The target is a cyclic nucleotide-binding domain protein from the bacterium Variovorax.

Its sequence, which may cover just one domain, is: MYLHTLVGGLPHAERAALVQASELRSYGCDETVLATGEWTDRLYCVASGLLRVVVQGRSSSGDVTTDLIRQDEFFLGPSLSESRYRARQTLVAAQPSSVYLVPVSAMRGLCEQHPQVAVKLLGAAIKRMSAMRGQLRRDAVPALCS

The starting design is a 66-residue minibinder: QDPLRSFEAYLARYEGHRRYTREEIREFIEHIFRFLEELAERGGSESDLERLQALASAFFARAASN

Modelled complex:
């Protein structure tokens, strides 16, 4: 369960409250979960399936997949700085997927009470960025400036 | 402007603090994730990310011991 990796050390009641505040949604293959430019007050955690992170390519390349978000992983933008954020990347279901939509406000409140959750969330976000950079570095050398 | 230098300057405000209010913890969370995004946008190095993680983890460890 996605919440176990982030909040597994917390009392059951607090884990359950986070899940209770969250919405579980299903997405079909190629369905957009979050579109670039969209305002959202949610974080996205894959309960099952696979999401891909997409950015628009510069030229005729079209869209580029920069990362994959697997079961029990979060997609996180700069969202914990505010209760809402504008999406900077697009999330698309790469296969039929179920996704927890976790309120940013609920996660912020949990982190304020239990800063250890923020440590785990930051680590997950950094791991995600490192994976993305590996992908962009492999793709960027030949094309980004053309 | 190096985002980590800005983040380190922000951390200087809390030098010597042993306890943090909920508002201070919230503000720190906001700054950390803002700096993470700035590093992502400008393509900060892996070592910059490691430094950010180390600095933030030290703060959160102190905050968790409130």
């Amino acid at each position: 369960m996605y919440l176990h990796t982030l909040v597994g050390g917390l009392p059951h009641a607090e884990r359950a409250a986070l899940v209770q505040a969250s919405e579980l949604r299903s997405y079909g293959c190629d369905e957009t979960v979050l579109a670039t430019g969209e305002w959202t007050d949610r974080l996205y955690c894959v309960a099952s399936g696979l999401l891909r992170v997409v950015v628009q390519g510069r030229s005729s390349s079209g869209d580029v997949t920069t990362d994959l978000i697997r079961q029990d992983e979060f997609f996180l933008g700069p969202s914990l700085s505010e209760s809402r954020y504008r999406a900077r990347q697009t999330l698309v279901a790469a296969q039929p997927s179920s996704v927890y939509l976790v309120p940013v406000s609920a996660m912020r409140g949990l982190c304020e009470q239990h800063p250890q959750v923020a440590v785990k969330l930051l680590g997950a976000a950094i791991k995600r960025m490192s994976a993305m950079r590996g992908q962009l570095r492999r793709d960027a050398v030949p094309a980004l400036c053309s | 402007q190096d985002p980590l230098r800005s983040f380190e300057a922000y951390l200087a405000r809390y030098e010597g603090h042993r306890r943090y209010t909920r508002e201070e913890i919230r503000e720190f969370i906001e700054h950390i994730f803002r700096f993470l995004e700035e590093l992502a946008e400008r393509g900060g190095s892996e070592s910059d990310l490691e430094r950010l993680q180390a600095l933030a983890s030290a703060f959160f460890a102190r905050a968790a011991s409130n």

The site combines the target's helical residues from R108 to R133 with its loop residues P78 to S81 and R88. The binder meets it mainly with its second and third helices, and any residue numbered above 66 is the target's. Every structure and binding effect here comes from computational prediction, with nothing measured. Each variant is built on and compared with the current lead, the best design so far.

Q: The binder's L36 packs on the target's M129, and E41 forms a salt bridge with R88. What do L36D and E41G do?

A: They are predicted to be very harmful, and the binder has no reliable placement. Aspartate puts a charge against greasy methionine while glycine gives up the salt bridge, so either could be responsible.

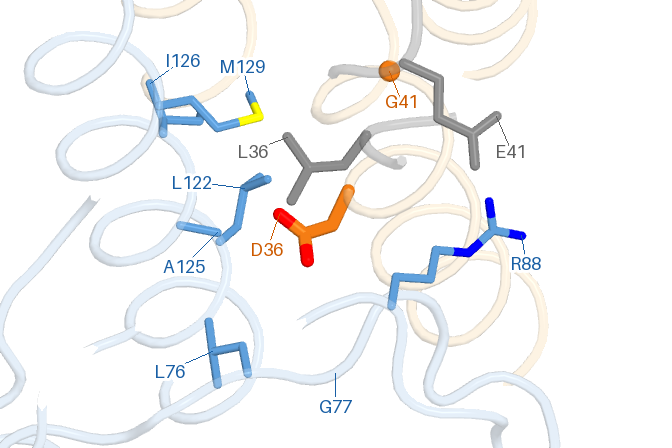
L36D and E41G near target M129 and R88, with old side chains gray, new ones orange and target residues blue. Throughout, dashed lines are the polar contacts of just the one model drawn; some don't hold up in repeat predictions, and the text doesn't count them.

Q: G44, in a binder loop, hydrogen-bonds through its backbone to R133, and L49 rests on I126 and M129. What about G44A with L49F?

A: The pair is predicted to be harmless but no improvement, so the lead stays. A44 only grazes R133, while F49 keeps leucine's partners, probably because it is also hydrophobic.

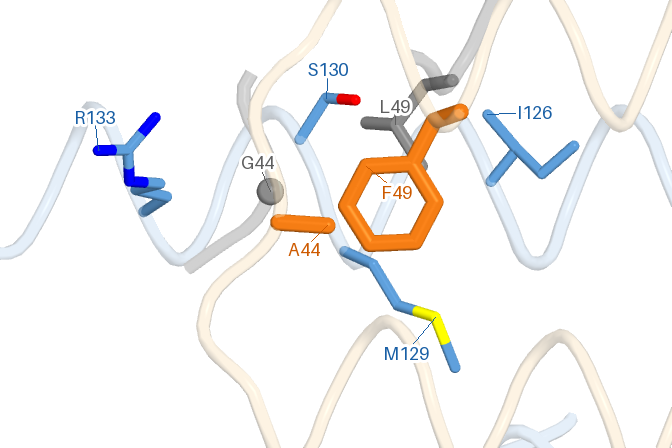
L49F and G44A beside target I126, M129 and R133.

Q: L36 sits on M129, and A56 just brushes L122. How does L36N with A56L fare?

A: Expect a much weaker binder, with no dependable docking. Asparagine is neutral but polar, likely a poor match for methionine, and the larger L56 may crowd the interface.

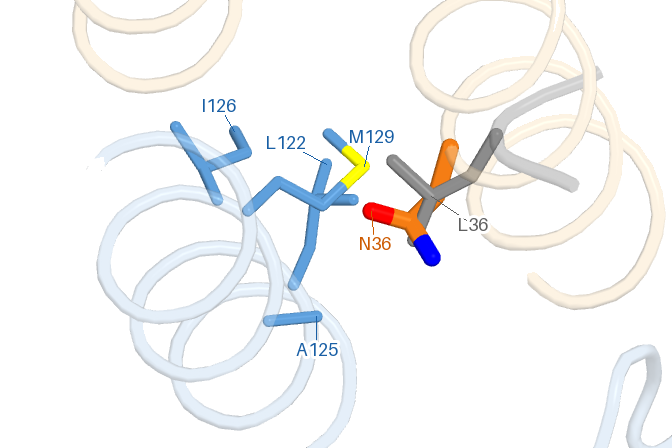
L36N near target L122, I126 and M129.

Q: E37 packs on P78 and pairs with R88, while E46 hydrogen-bonds to S130. What if E37S and E46D shorten both?

A: This variant is expected to be a weaker binder. S37 still touches P78 and hydrogen-bonds to its backbone, but the salt bridge is gone, and D46 only skims S130 and R133. Serine may be too small here, though neither swap is tested alone.

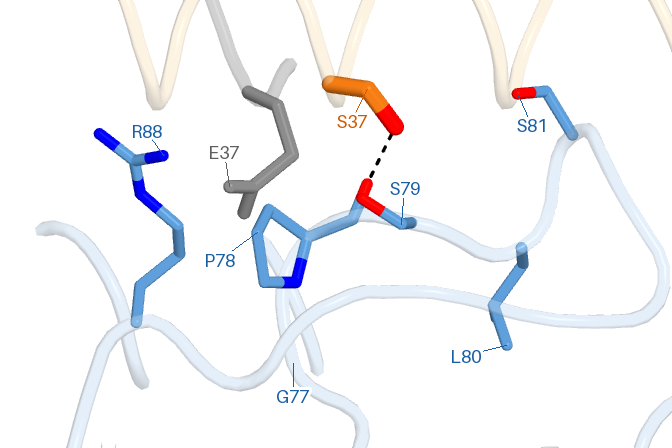
E37S beside target P78, S81 and R88.

Q: I32 leans on L122, and A64 lightly touches P115. What comes of I32M and A64G?

A: Predicted binding is about the same, and the lead is unchanged. M32 keeps L122 and adds A118, while G64 makes no lasting contact. A small gain and a small loss may cancel, or neither may matter much.

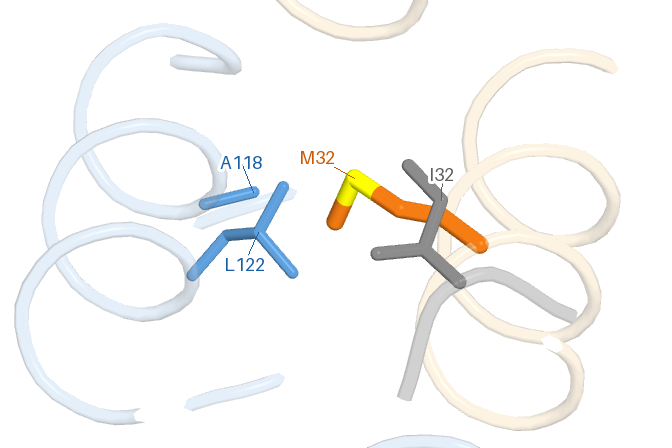
I32M with target A118 and L122.

Q: L36 and L49 both contact M129, and L49 also meets I126. What happens with L36Y and L49V?

A: The combination is predicted to be harmful, and its position on the target is uncertain. Tyrosine may be too bulky for leucine's place, or valine too short to reach this hydrophobic patch.

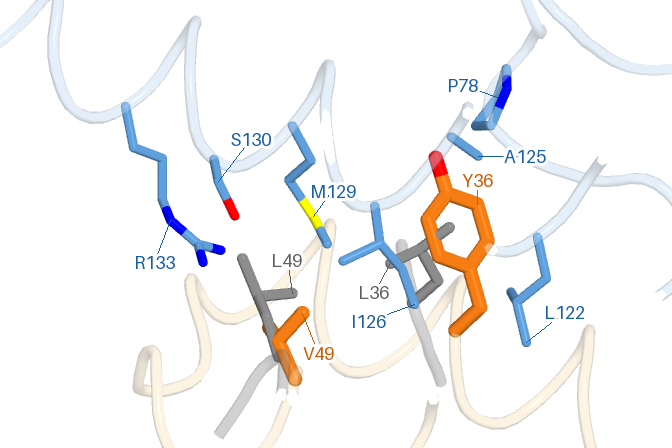
L36Y and L49V near target I126 and M129.

Q: R22 packs on E112 and Q113 and forms a salt bridge with E112, while A64 grazes P115. How do R22H and A64M compare?

A: They are expected to give a weaker binder. H22 hardly reaches E112, although M64 packs on P115 and Q116, E30 now packs on R108, and F33 adds S81. Losing arginine's long, positive side chain beside a glutamate plausibly outweighs those additions.

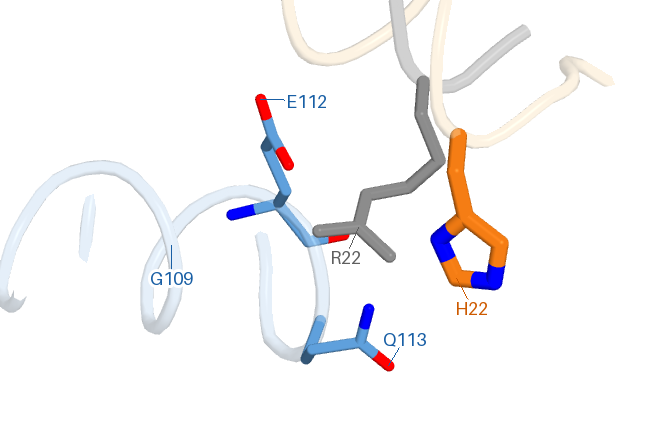
R22H facing target E112 and Q113.

Q: E41 pairs with R88, and the G44 backbone bonds to R133. What follows from E41R and G44V?

A: The swaps are predicted to be harmful, leaving no trustworthy binding arrangement. R41 could be repelled by R88, and branched valine may strain a loop that had flexible glycine.

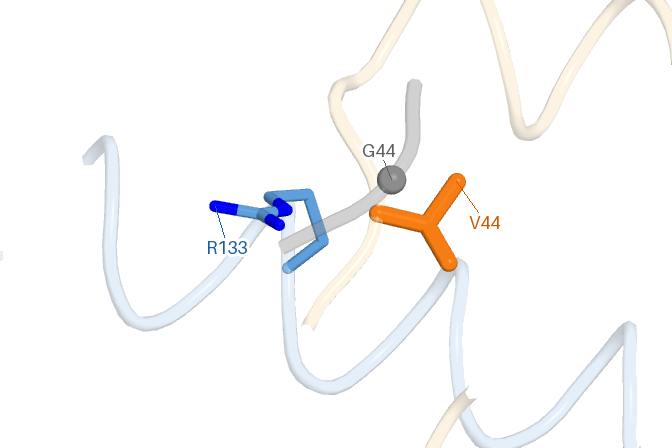
G44V beside target R133.

Q: Neither D48 nor A61, both on the third helix, touches the target consistently. What do D48E and A61Y do?

A: They are predicted to be helpful, and this variant becomes the current lead. Neither new residue makes a steady contact, but F33 now packs on S81 and E37 hydrogen-bonds to it. The effect may be indirect, through how the helices sit, and cannot be assigned to one swap.

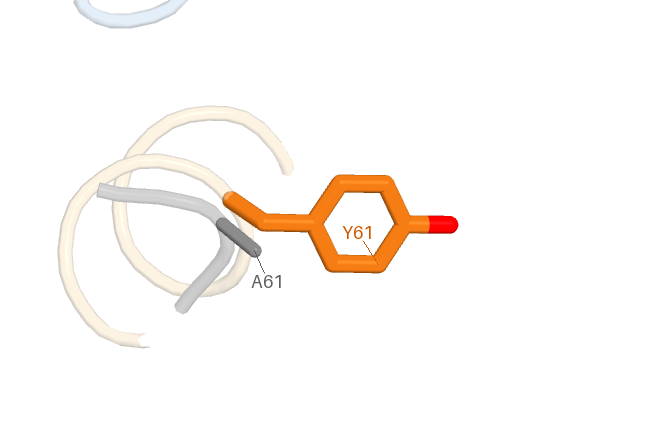
A61Y, with no target residue close enough to draw.

Q: In this lead, E41 packs on R88 and G44 still bonds to R133. What about E41P with G44W?

A: A much weaker binder is expected, with no credible docking. Proline tends to break helices, and tryptophan may not fit in the loop.

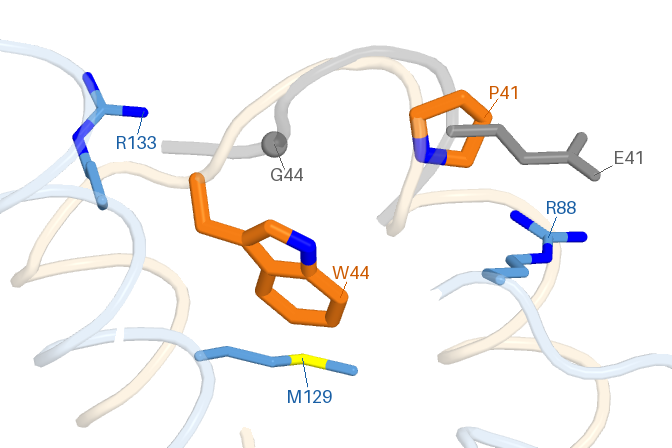
G44W and E41P near target R88, M129 and R133.

Q: L36 contacts M129, while E37 packs on P78 and hydrogen-bonds to S81. How do L36E and E37P fare?

A: They are predicted to be very harmful, and the complex cannot be modelled with confidence. A charge against the hydrophobic patch and a proline within the second helix are both plausible causes.

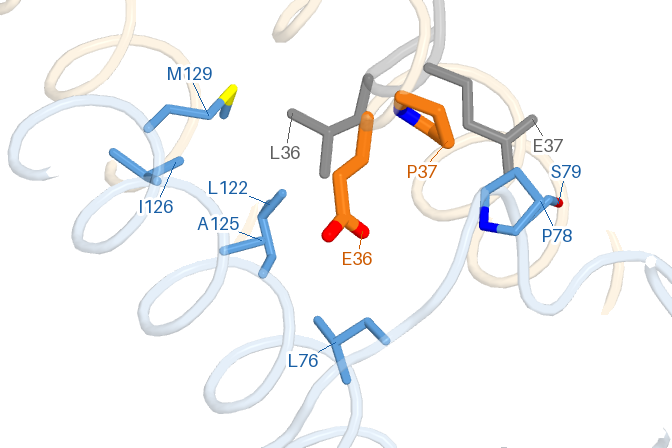
L36E and E37P near target P78, I126 and M129.

Q: F33 nestles against L80, S81, L121 and L122, and E41 rests on R88. What is the effect of F33M and E41D?

A: This variant is expected to bind far more weakly and finds no convincing placement. Methionine may not fill the space as a flat ring does, and aspartate keeps the charge but may fall short of R88.

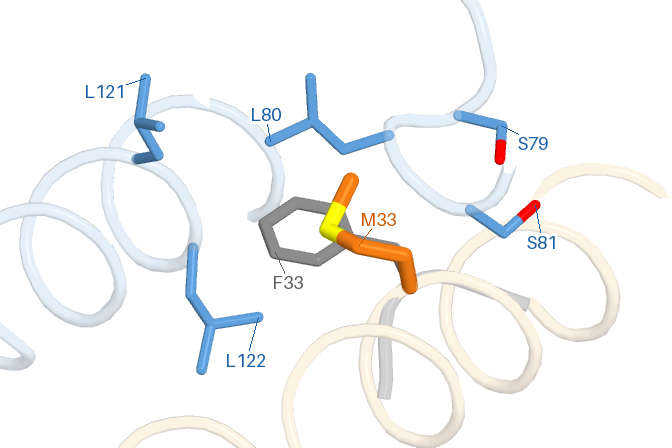
F33M among target L80, S81, L121 and L122.

Q: R34 just brushes S81, and E46 now only skims S130 and R133. What do R34K and E46D change?

A: Overall they are predicted to be harmless, and the lead stands. K34 grazes S79 and S81. D46 hydrogen-bonds to S130 and forms a salt bridge with R133, but E37 loses its bond to S81, perhaps offsetting that. This tolerance of E46D points to E37S as the likelier problem in their earlier pairing.

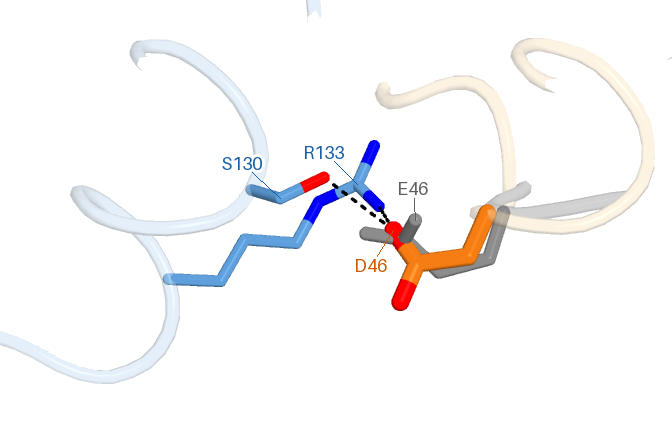
E46D with target S130 and R133.

Q: F33 sits among L80, S81, L121 and L122, and G43 lightly touches R133. What happens with F33L and G43L?

A: The pair is predicted to be very harmful, with no reliable fit to the target. A second non-aromatic replacement suggests that the ring at 33 matters, although leucine at 43 could also distort the loop.

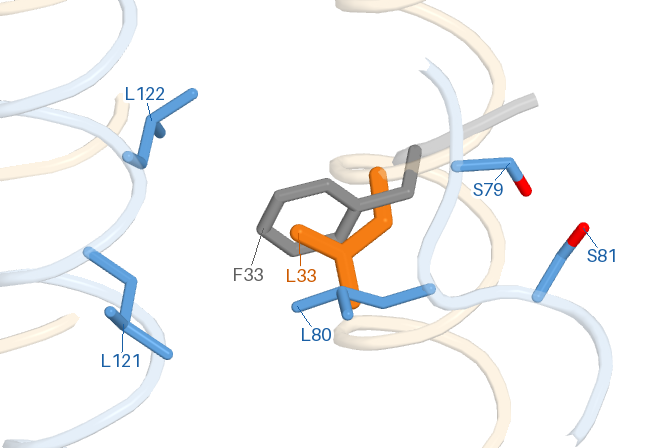
F33L among target L80, S81, L121 and L122.

Q: E27 has no steady target contact, and A40 packs on M129. What about E27D with A40G?

A: This is expected to be a much stronger binder, and it takes over as the current lead. D27 still has no steady partner, but the G40 backbone hydrogen-bonds to R133, and L36 now packs on I126. Removing a methyl group may let the helix settle closer, though E27D could contribute too.

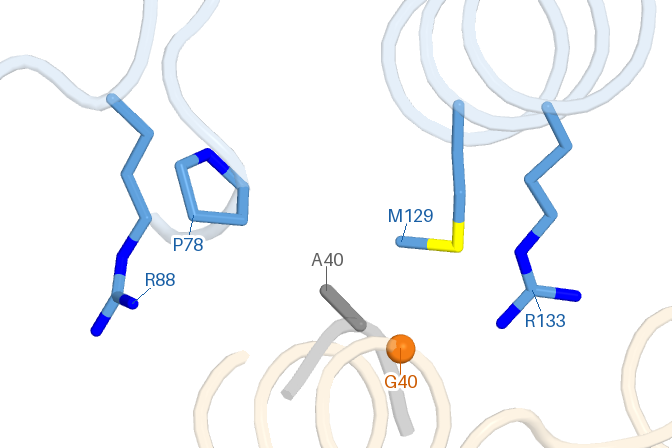
A40G near target M129 and R133.

Q: In this lead, neither I32 nor the terminal N66 holds a steady contact. What do I32S and N66Q do?

A: The swaps are predicted to be helpful, and both are carried into the new lead. Neither S32 nor Q66 engages the target consistently, and L49 loses its packing on M129. The contacts do not explain the gain.

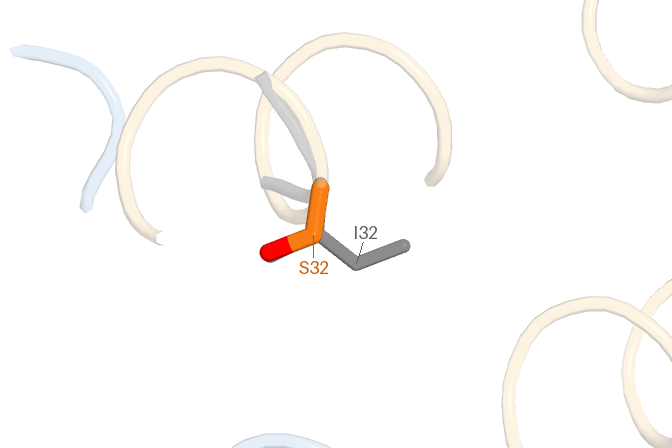
I32S, with no target residue near enough to draw.

Q: E37 now packs on P78 and S79, and Q53 on I126. How do E37R and Q53H compare?

A: They are predicted to be harmless without advancing the lead. R37 keeps P78 and hydrogen-bonds to S81, but brings a positive charge near R88. H53 bonds to the V119 backbone and packs on L122, G123 and I126, while L49 gains I126 and F60 gains L122. Repulsion may cancel these gains, or they may be worth little.

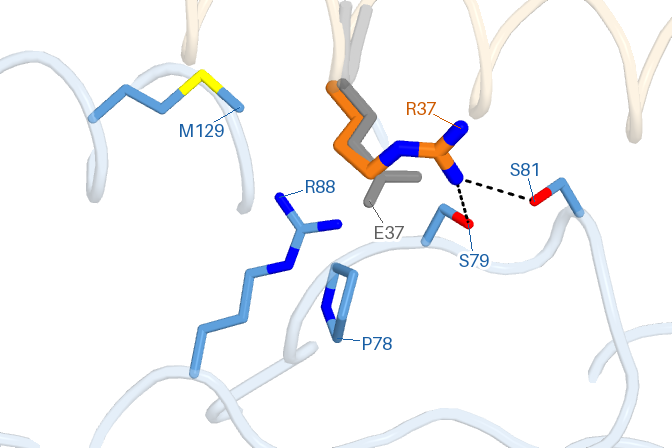
E37R beside target P78, S81 and R88.

Q: With E37 on P78 and S79, and G44 bonded to R133, what if E37R is paired with G44A?

A: Binding is expected to stay about level, so the lead remains. R37 again packs on P78 near R88, and A44 keeps the backbone bond. With no Q53H to compensate, this suggests that the repulsion costs little and that length matters more than charge at 37.

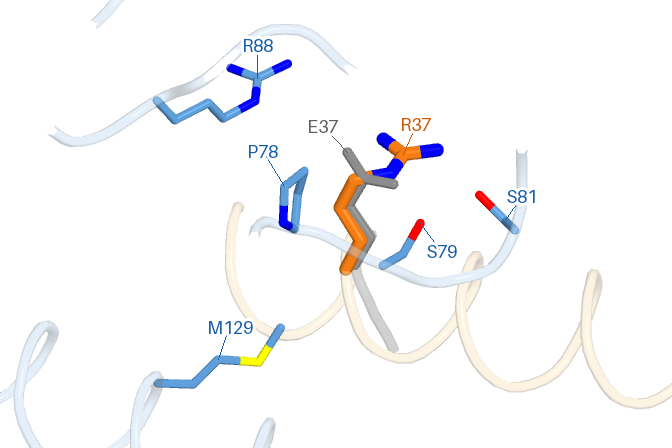
E37R near target P78, S79 and R88.

Q: Y20, in a binder loop, has no steady target contact, and G44 bonds to R133. What comes of Y20L with G44A?

A: The variant is expected to be a much weaker binder and is not kept. L20 makes no steady contact and A44 retains its bond, but packing shifts. I29 gains A118, L49 gains M129 and L52 gains I126, while S57 leaves V119 and A64 leaves P115. G44A was tolerated in other pairs, so Y20L is the likelier cause, perhaps because tyrosine supports the binder's own fold.

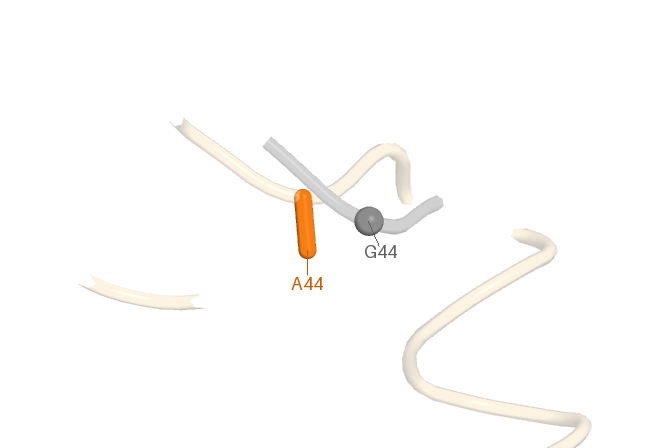
G44A, with no target residue close enough to draw.

The best design carries E27D, I32S, A40G, D48E, A61Y and N66Q. It has a confidently modelled interface and is expected to be a much stronger binder than the start.

Its sequence is: QDPLRSFEAYLARYEGHRRYTREEIRDFIEHSFRFLEELGERGGSESELERLQALASAFFYRAASQ

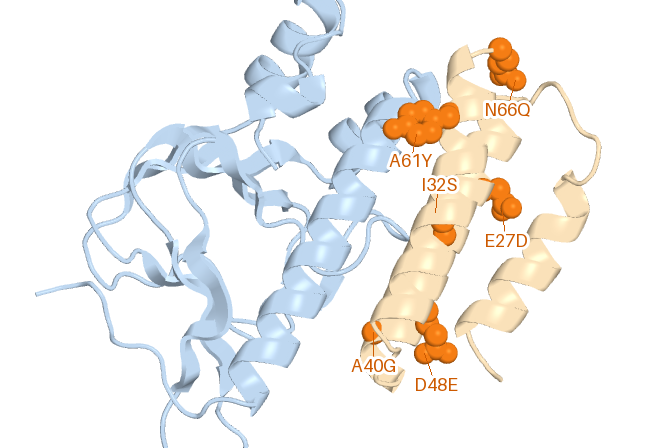
The final complex, with the target pale blue, the binder pale orange and side chains that differ from the start as orange spheres.

The predictions favor a hydrophobic center, with the binder's aromatic F33 against the target's L80, L121 and L122, and L36 against I126 and M129. Nearby, I25, I29, F60, Y61, A63 and A64 cover the target's helical surface from C111 to V119, though most of these were not probed. Around the edge, the modelled interface pairs opposite charges: R22 with E112, E30 with R108, and E41 with R88.

Near R133, the predictions favor small residues, with glycine at 40 and glycine or alanine at 44. Position 37 appears to suit a long side chain of either charge against P78, and 46 accepts either acid beside S130.

The predictions argue against charged, polar or bulky replacements for L36, losing the ring at 33, replacing R22 or E41, prolines in the second helix, and large residues at 43 or 44. Y20 also looks worth keeping despite having no steady target contact. Because the swaps came in pairs, each of these single-position preferences remains an inference.